# Designing an antibody around an arginine in a DUF1874 protein

An arginine on a β-strand marks this site on the target, a bacterial DUF1874 domain-containing protein. Neighbouring strands and a helix add leucines, glutamines and glutamates.

Target: MQPISTTPASLPIGIFNGTVVTTDGLYRVQQISVEAARALVSNQAITSAVGHQAAAHLISEILGVFVAENRIQFIQQPGQLAIAIKLNIRPPEGAVLSKEEMLSIGYTLRLIERLE

Starting antibody Fv: VH: EVQLQESGAELMKPGASVKISCKATGYSILVVYMEWIKQRPGHSLEWIGEIFPDSGNAYYNEKVKGKVTFTADASSNTAYMQLSSLTSEDSAVYYCARDQAGDVYWGQGTTLTVSS VL: DIELTQSPATLSVTPGDSVSLSCRASQSVEKTLHWYQQKSHESPRLLIKYASRSASGIPSRFSGSGSGTDFTLSINSVETEDFGVYFCQQTYSNTATFGGGTKLDIK

Co-folded model of the target and the binder:
Amino acid sequence: MQPISTTPASLPIGIFNGTVVTTDGLYRVQQISVEAARALVSNQAITSAVGHQAAAHLISEILGVFVAENRIQFIQQPGQLAIAIKLNIRPPEGAVLSKEEMLSIGYTLRLIERLE
Amino acid sequence: EVQLQESGAELMKPGASVKISCKATGYSILVVYMEWIKQRPGHSLEWIGEIFPDSGNAYYNEKVKGKVTFTADASSNTAYMQLSSLTSEDSAVYYCARDQAGDVYWGQGTTLTVSS
Amino acid sequence: DIELTQSPATLSVTPGDSVSLSCRASQSVEKTLHWYQQKSHESPRLLIKYASRSASGIPSRFSGSGSGTDFTLSINSVETEDFGVYFCQQTYSNTATFGGGTKLDIK
């Protein structure tokens, strides 16, 4: 996956754990595969809004890139992409999961485009 | 640089089928809708429909349902539109276009001529 | 389907003139109305998205306004490179539609 733009003005892809956007706007949302999500974030700037270390670790494994713990409210801007990850079971805060335990947790990935 | 390269002009007989390709470079087709648009000579543009290649989900203008099929191949980064049971009303230029968060690129167009 | 009616059908101008092109929707599309330019034998080019936002790389002489059913594309000080056909498009409904176009001719 190449960045949508090669210019430095491209907004980073937001990464957050959850199912809903927090800002009013016009959005287009699609469920995507792990293959597609990894293609999108590969070699492209991301910004994390994943507020729990165990979730951030698991999401890093899913996406194949480092996703830091960052307790912020994600405010998606017009023209910005985001990936929402909904974990079927949210790991307890501070949990350290084995790779097998992480792989057993189901999840869905959604690409969120903010159009306006 | 994002580019969409469509297949070459086609001359077809009524009743035949044709498959038009749209090869993307500079981005992965998996995570962006591909739009298809028809333009008959001297007429406006007509939206045919769209596909989200990662899921394969396609949405068609009701006016072309049953005539048109969209597919995509991630390994070749190429989207396809097949038109069946060709008539002279299918003679047009066919465009592919990608639209992600209002960032839009068009292919160069494929001219289809259906004549007996 | 939401019908878009563009007027005038043809507009002949001298370079340096300022012009306005109209697009009217058969029902409200809020701000989900876009403007394209198409030159002879070329693909359409996005000028304005969501009624008033310039697409990347579009000269500032192009601007858009309106919401609901009445929309305007303005070209301030037309240049010779601006002639061609201008289309509006709505993407408010599930079936995107285009207007019939306005041809901008240079006198």

All structures and outcomes here are computational predictions, untested by experiment. Numbering runs sequentially along each chain, without an antibody numbering scheme. Each candidate is compared with the parent, the best design so far.

## 1. Charges in CDR-H3

What does heavy-chain R98L/A101E/D103N do? Ala101 rests on target Gly79 and hydrogen-bonds through its backbone to Glu113; the other two have no steady target contact.

Computed binding goes down sharply. Glu101 reaches target Gln44 and Leu81, but the antibody shifts and the backbone bond disappears. A larger, acidic residue may fit poorly beside target Glu113.

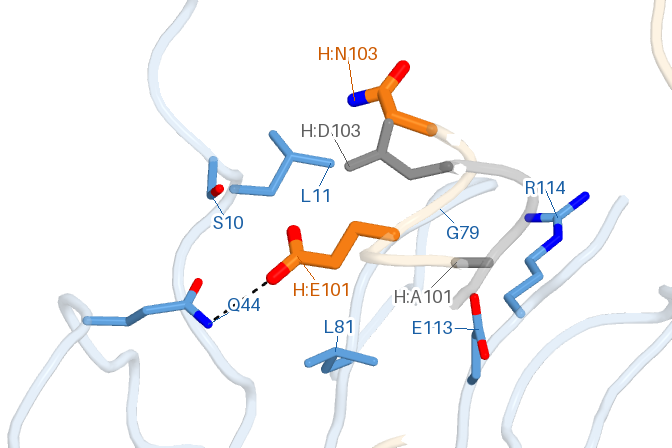
Heavy-chain A101E/D103N near target Gln44, Leu81 and Glu113, with old side chains gray, new ones orange and target residues blue. Only one of the repeated predictions is pictured each time, with dashes for its possible hydrogen bonds; only those that persist from model to model count as bonds in the text.

## 2. Serine beside a serine

How does heavy-chain E35D/D54S/R98Q fare? Of these, only Asp54 steadily engages the target, touching Ala36 and hydrogen-bonding to Ser33's side chain and backbone.

Computed binding drops steeply, and no reliable pose emerges. Serine may be too short to keep both bonds, though the other mutations could disturb the antibody itself.

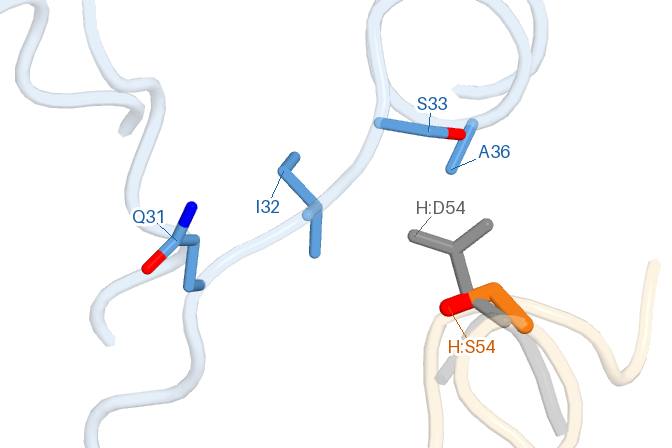
Heavy-chain D54S near target Ser33 and Ala36, overlaid on the parent's pose.

## 3. Moving a tyrosine

Can heavy-chain Y33L pair with light-chain R53Y? Tyr33 lies against target Arg28 and hydrogen-bonds to Gln30, while Arg53 forms a salt bridge with target Glu116.

Down goes computed binding, by a wide margin, and the placement becomes uncertain. Neither replacement can reproduce the original polar interaction, so either could contribute.

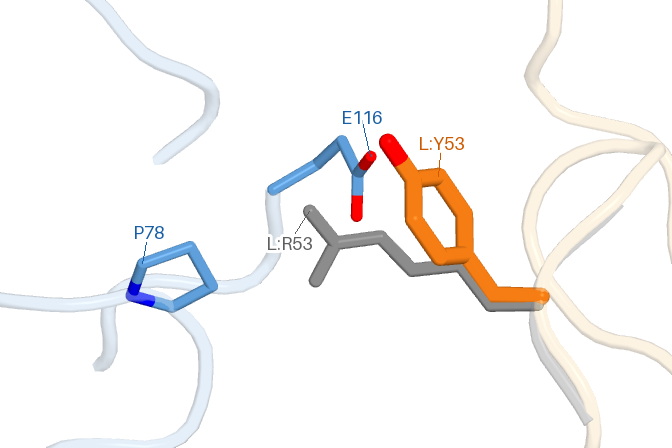
Light-chain R53Y near target Pro78 and Glu116, overlaid on the parent's pose.

## 4. Longer side chains

What about heavy-chain V31M/D99E with light-chain Y50R? Val31 touches target Ala36 and Leu40, Asp99's backbone bonds to target Arg28, and Tyr50 covers target Leu26, Leu115 and Glu116.

Computed binding falls heavily, with no dependable pose. Methionine might crowd the helix, and arginine is probably a poor substitute for a ring against two leucines.

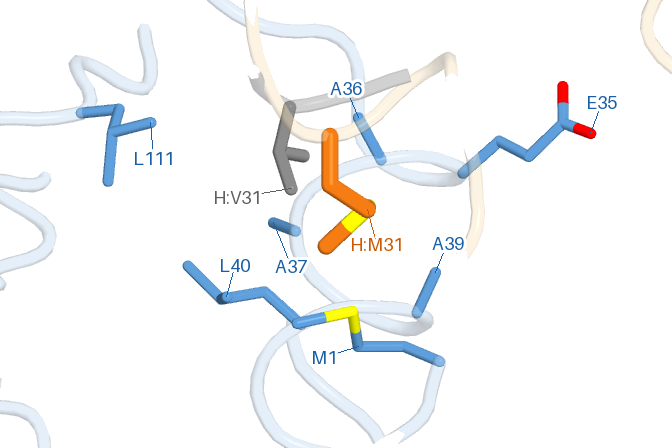
Heavy-chain V31M near target Ala36 and Leu40, overlaid on the parent's pose.

## 5. Two bases and a tryptophan

How does the site receive heavy-chain Y33K/F52W/D99R? Tyr33 and Asp99 both contact target Arg28, and Phe52 sits against target Gln30 and Ile32.

Computed binding goes far down, leaving the pose unresolved. Two positive charges near target Arg28 plausibly repel it, although tryptophan's bulk may also matter.

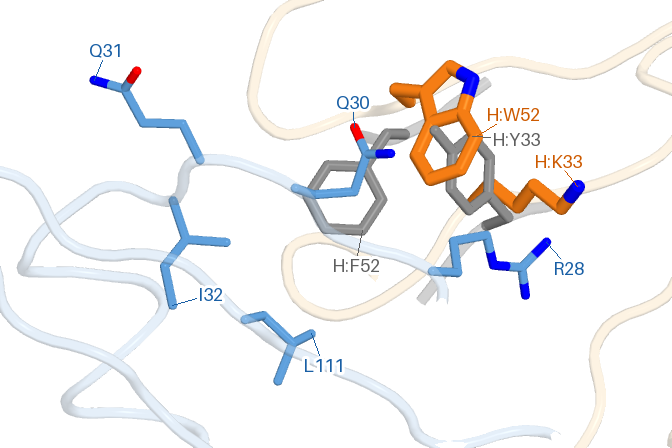
Heavy-chain Y33K/F52W near target Arg28, Gln30 and Ile32, overlaid on the parent's pose.

## 6. Leucines and a histidine

What follows from heavy-chain D54L with light-chain Y50H/R53L? Asp54 bonds to target Ser33, Tyr50 meets the target's Leu26 and Leu115, and Arg53 pairs with target Glu116.

The result is a large fall in computed binding and no trustworthy pose. Leucine side chains cannot form hydrogen bonds or salt bridges, and histidine offers less nonpolar surface, but these effects cannot be separated.

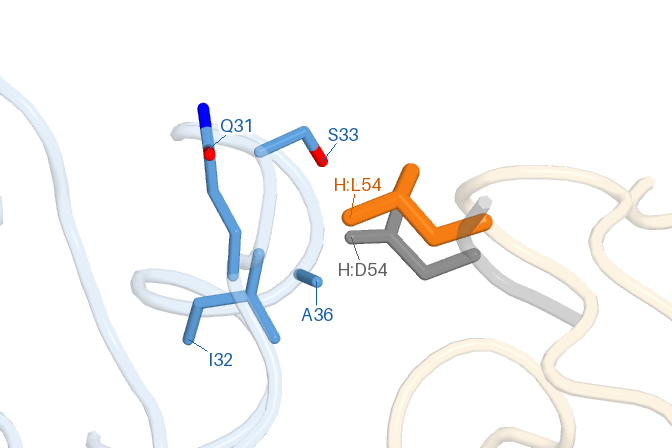
Heavy-chain D54L near target Ser33 and Ala36, overlaid on the parent's pose.

## 7. Acids in CDR-H1

Does heavy-chain S28D/Y33E/F52L suit this surface? Ser28 grazes target Ala39, while the rings of Tyr33 and Phe52 span target Arg28, Gln30 and Ile32.

Computed binding goes down steeply, without a settled pose. Any attraction between glutamate and target Arg28 may be too little to repay the loss of two rings.

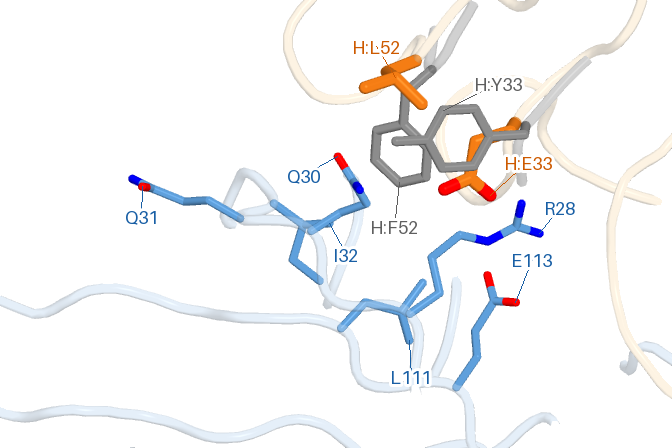
Heavy-chain Y33E/F52L near target Arg28, Gln30 and Ile32, overlaid on the parent's pose.

## 8. Methionine and arginine

What if heavy-chain V31M and light-chain Y50R come without heavy-chain D99E? Again, they replace a valine on the target's helix and a tyrosine on its Leu26 and Leu115.

Computed binding falls far, and the pose remains doubtful. This pair is therefore enough to cause a collapse, though which member matters more is unknown.

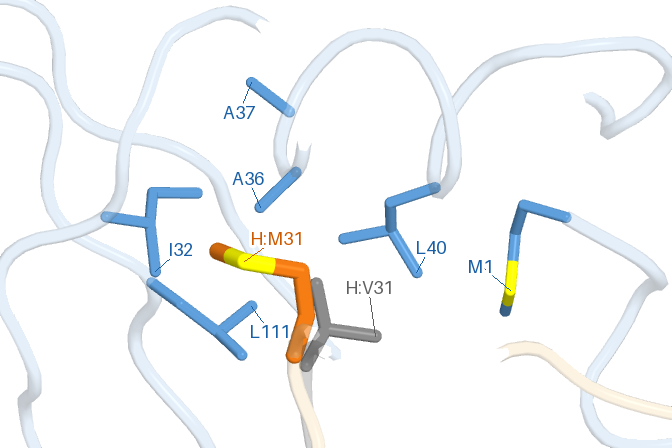
Heavy-chain V31M near target Ile32, Ala36 and Leu40, overlaid on the parent's pose.

## 9. Alanine in CDR-H3

Where does heavy-chain G26E/Q100A lead? Gly26 has no steady target contact, and Gln100 leans on target Leu81.

Computed binding goes down. Glu26 picks up target Gln2, but Ala100 loses its contact, and heavy-chain Tyr33 and Asp99 lose their hydrogen bonds to the target. Position 100 may need more reach than alanine provides.

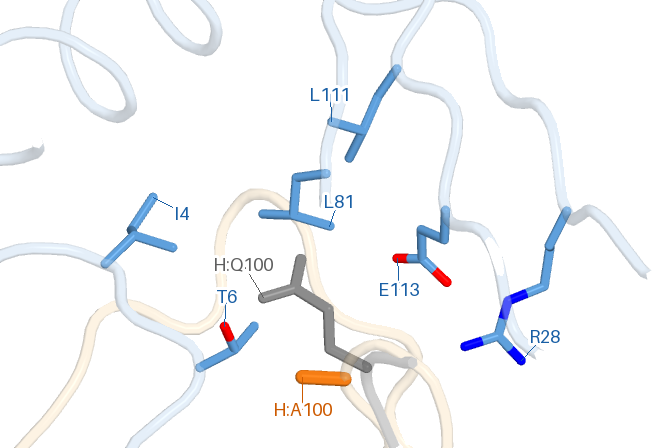
Heavy-chain Q100A near target Leu81 and Glu113.

## 10. Leucine in CDR-H3

And heavy-chain P53A/Q100L with light-chain R53K? Pro53 lacks a steady target contact, Gln100 touches target Leu81, and Arg53 pairs with target Glu116.

Computed binding goes up, and this candidate becomes the parent. Leu100 contacts both Leu81 and Glu113 of the target, whereas Lys53 only brushes Pro78 and Glu116, and Ala53 stays clear. Better nonpolar packing is a plausible cause, but no mutation is tested alone.

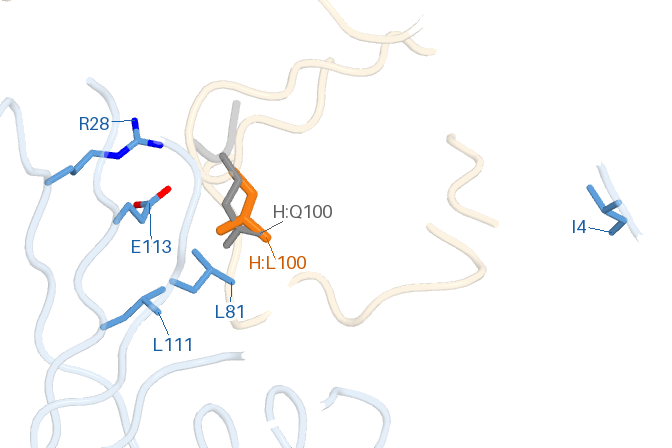
Heavy-chain Q100L near target Leu81 and Glu113.

## 11. Light-chain arginines

What does light-chain T32R/K53R change? Thr32 has no steady target contact, and Lys53 just skims target Pro78 and Glu116.

Computed binding holds about level, so the parent stays. Arg32 reaches target Leu26, and Arg53 regains the Glu116 salt bridge and bonds to Leu115's backbone. Meanwhile heavy-chain Leu100 loses target Glu113, perhaps offsetting these gains.

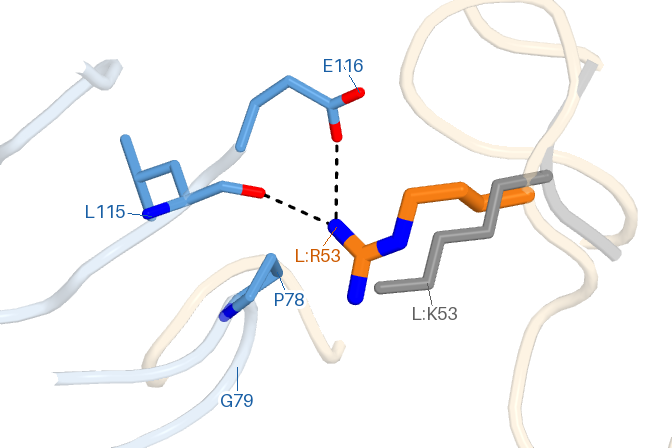
Light-chain K53R near target Leu115 and Glu116.

## 12. Trading hydroxyls

Does heavy-chain Y27F/F52Y make a difference? Tyr27 makes no steady target contact, while Phe52 rests on target Gln30 and Ile32.

Computed binding goes down. Tyr52 keeps the same partners and Phe27 gains none, so the contacts leave the decline unexplained.

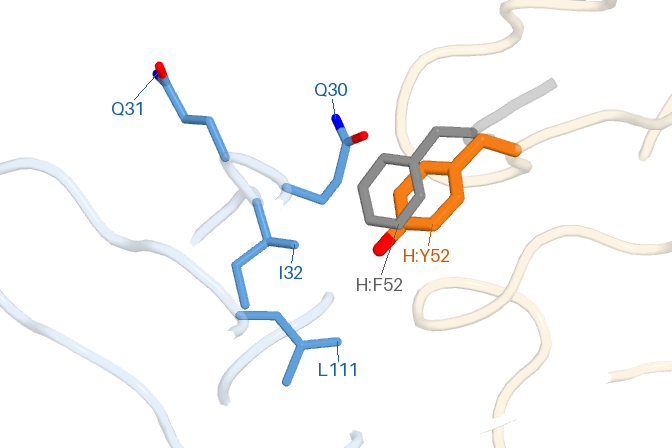
Heavy-chain F52Y near target Gln30 and Ile32.

## 13. Arginines on both chains

What happens when heavy-chain L100R joins light-chain T32R/K53R? Leu100 touches target Leu81 and Glu113, Thr32 makes no steady contact, and Lys53 grazes target Pro78 and Glu116.

Up goes computed binding, and all three mutations carry forward. The light-chain arginines again engage target Leu26, Leu115 and Glu116. Since that pair alone was neutral, L100R appears decisive in this background. Its long side chain still touches target Leu81, while its tip hydrogen-bonds to Gln44. Heavy-chain Asp99, however, now lies near the like-charged target Glu113.

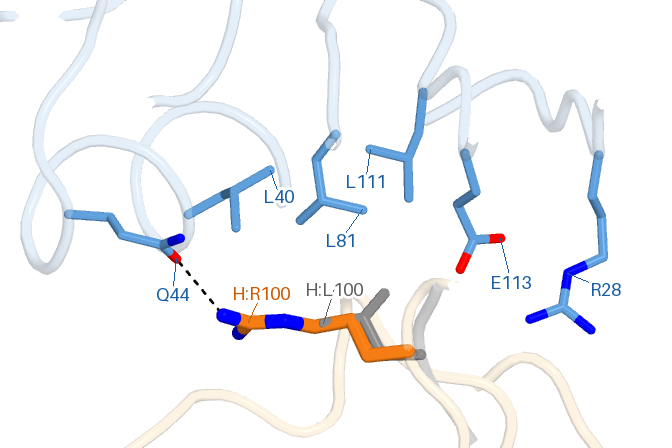
Heavy-chain L100R near target Gln44, Leu81 and Glu113.

## 14. A proline and an amide

How does heavy-chain V31P/D99N play out? Val31 touches target Ala36 and Leu40. In this parent, Asp99 forms a salt bridge with target Arg28 while sitting close to Glu113.

Computed binding rises, giving a new parent. Pro31 keeps target Leu40, and Asn99 hydrogen-bonds to target Arg28. Heavy-chain Glu50 takes over the salt bridge, and heavy-chain Tyr33 meets target Glu113. Asparagine probably relieves repulsion between the acids, though proline may help by stiffening its loop.

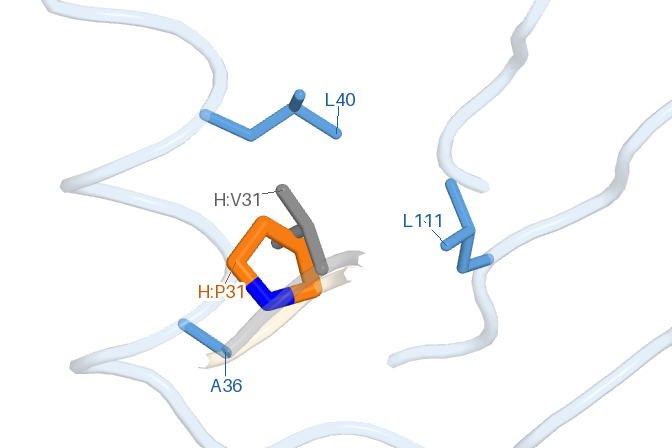
Heavy-chain V31P near target Ala36 and Leu40.

## 15. Moving a phenylalanine

What comes of heavy-chain S28G/L30F/F52L? Ser28 brushes target Ala39, Leu30 lies on target Glu35 and Ala36, and Phe52 now covers target Gln30, Ile32 and Leu111.

Computed binding drops sharply, and the parent stands. Gly28 loses contact, Phe30 only grazes the helix, and Leu52 retains just target Gln30. The antibody shifts, regaining heavy-chain Tyr33's bond to Gln30 but losing the Arg28 salt bridge, the Gln44 bond and Tyr33's contact with Glu113. Poorer nonpolar packing may underlie the shift.

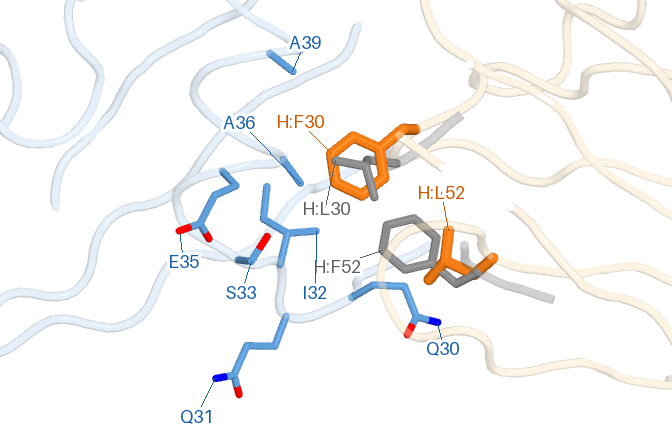
Heavy-chain L30F/F52L near target Gln30, Ile32 and Ala36.

## What the target wants

Candidate 14 is the best overall, with a confidently modelled interface and computed binding far above the start. It carries heavy-chain V31P/P53A/D99N/Q100R and light-chain T32R, with light-chain Arg53 restored.

Final design: VH: EVQLQESGAELMKPGASVKISCKATGYSILPVYMEWIKQRPGHSLEWIGEIFADSGNAYYNEKVKGKVTFTADASSNTAYMQLSSLTSEDSAVYYCARNRAGDVYWGQGTTLTVSS VL: DIELTQSPATLSVTPGDSVSLSCRASQSVEKRLHWYQQKSHESPRLLIKYASRSASGIPSRFSGSGSGTDFTLSINSVETEDFGVYFCQQTYSNTATFGGGTKLDIK

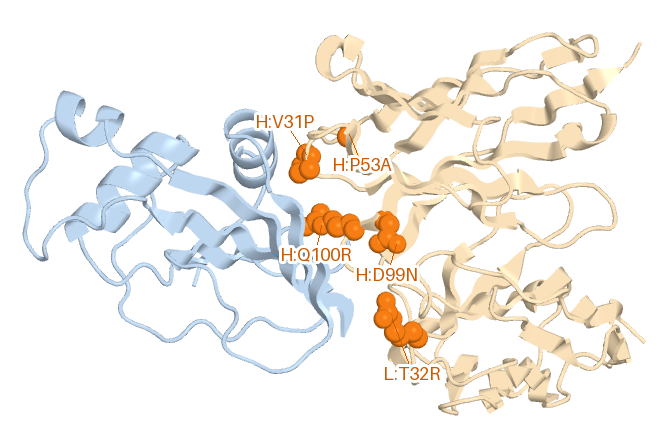
The final complex, with the target pale blue, the antibody pale orange and side chains that differ from the start as orange spheres.

The predictions favor surrounding target Arg28 with heavy-chain Tyr33, acidic Glu50 and neutral Asn99. Heavy-chain position 100 suits a long side chain that touches target Leu81 and bonds to Gln44, while small Ala101 keeps its backbone against target Glu113.

Toward the helix, they favor heavy-chain Leu30 and a compact residue at 31, with Phe52 on target Ile32 and Leu111, and Asp54 bonded to target Ser33. The light chain supplies Tyr50's ring against target Leu26 and Leu115. Its Arg53 pairs with target Glu116, although that bridge appears dispensable.

Because mutations come in groups, the cautions are tentative: avoid replacing the contacting aromatic rings or heavy-chain Asp54, shortening heavy-chain position 100, or placing like charges beside target Arg28 and Glu113.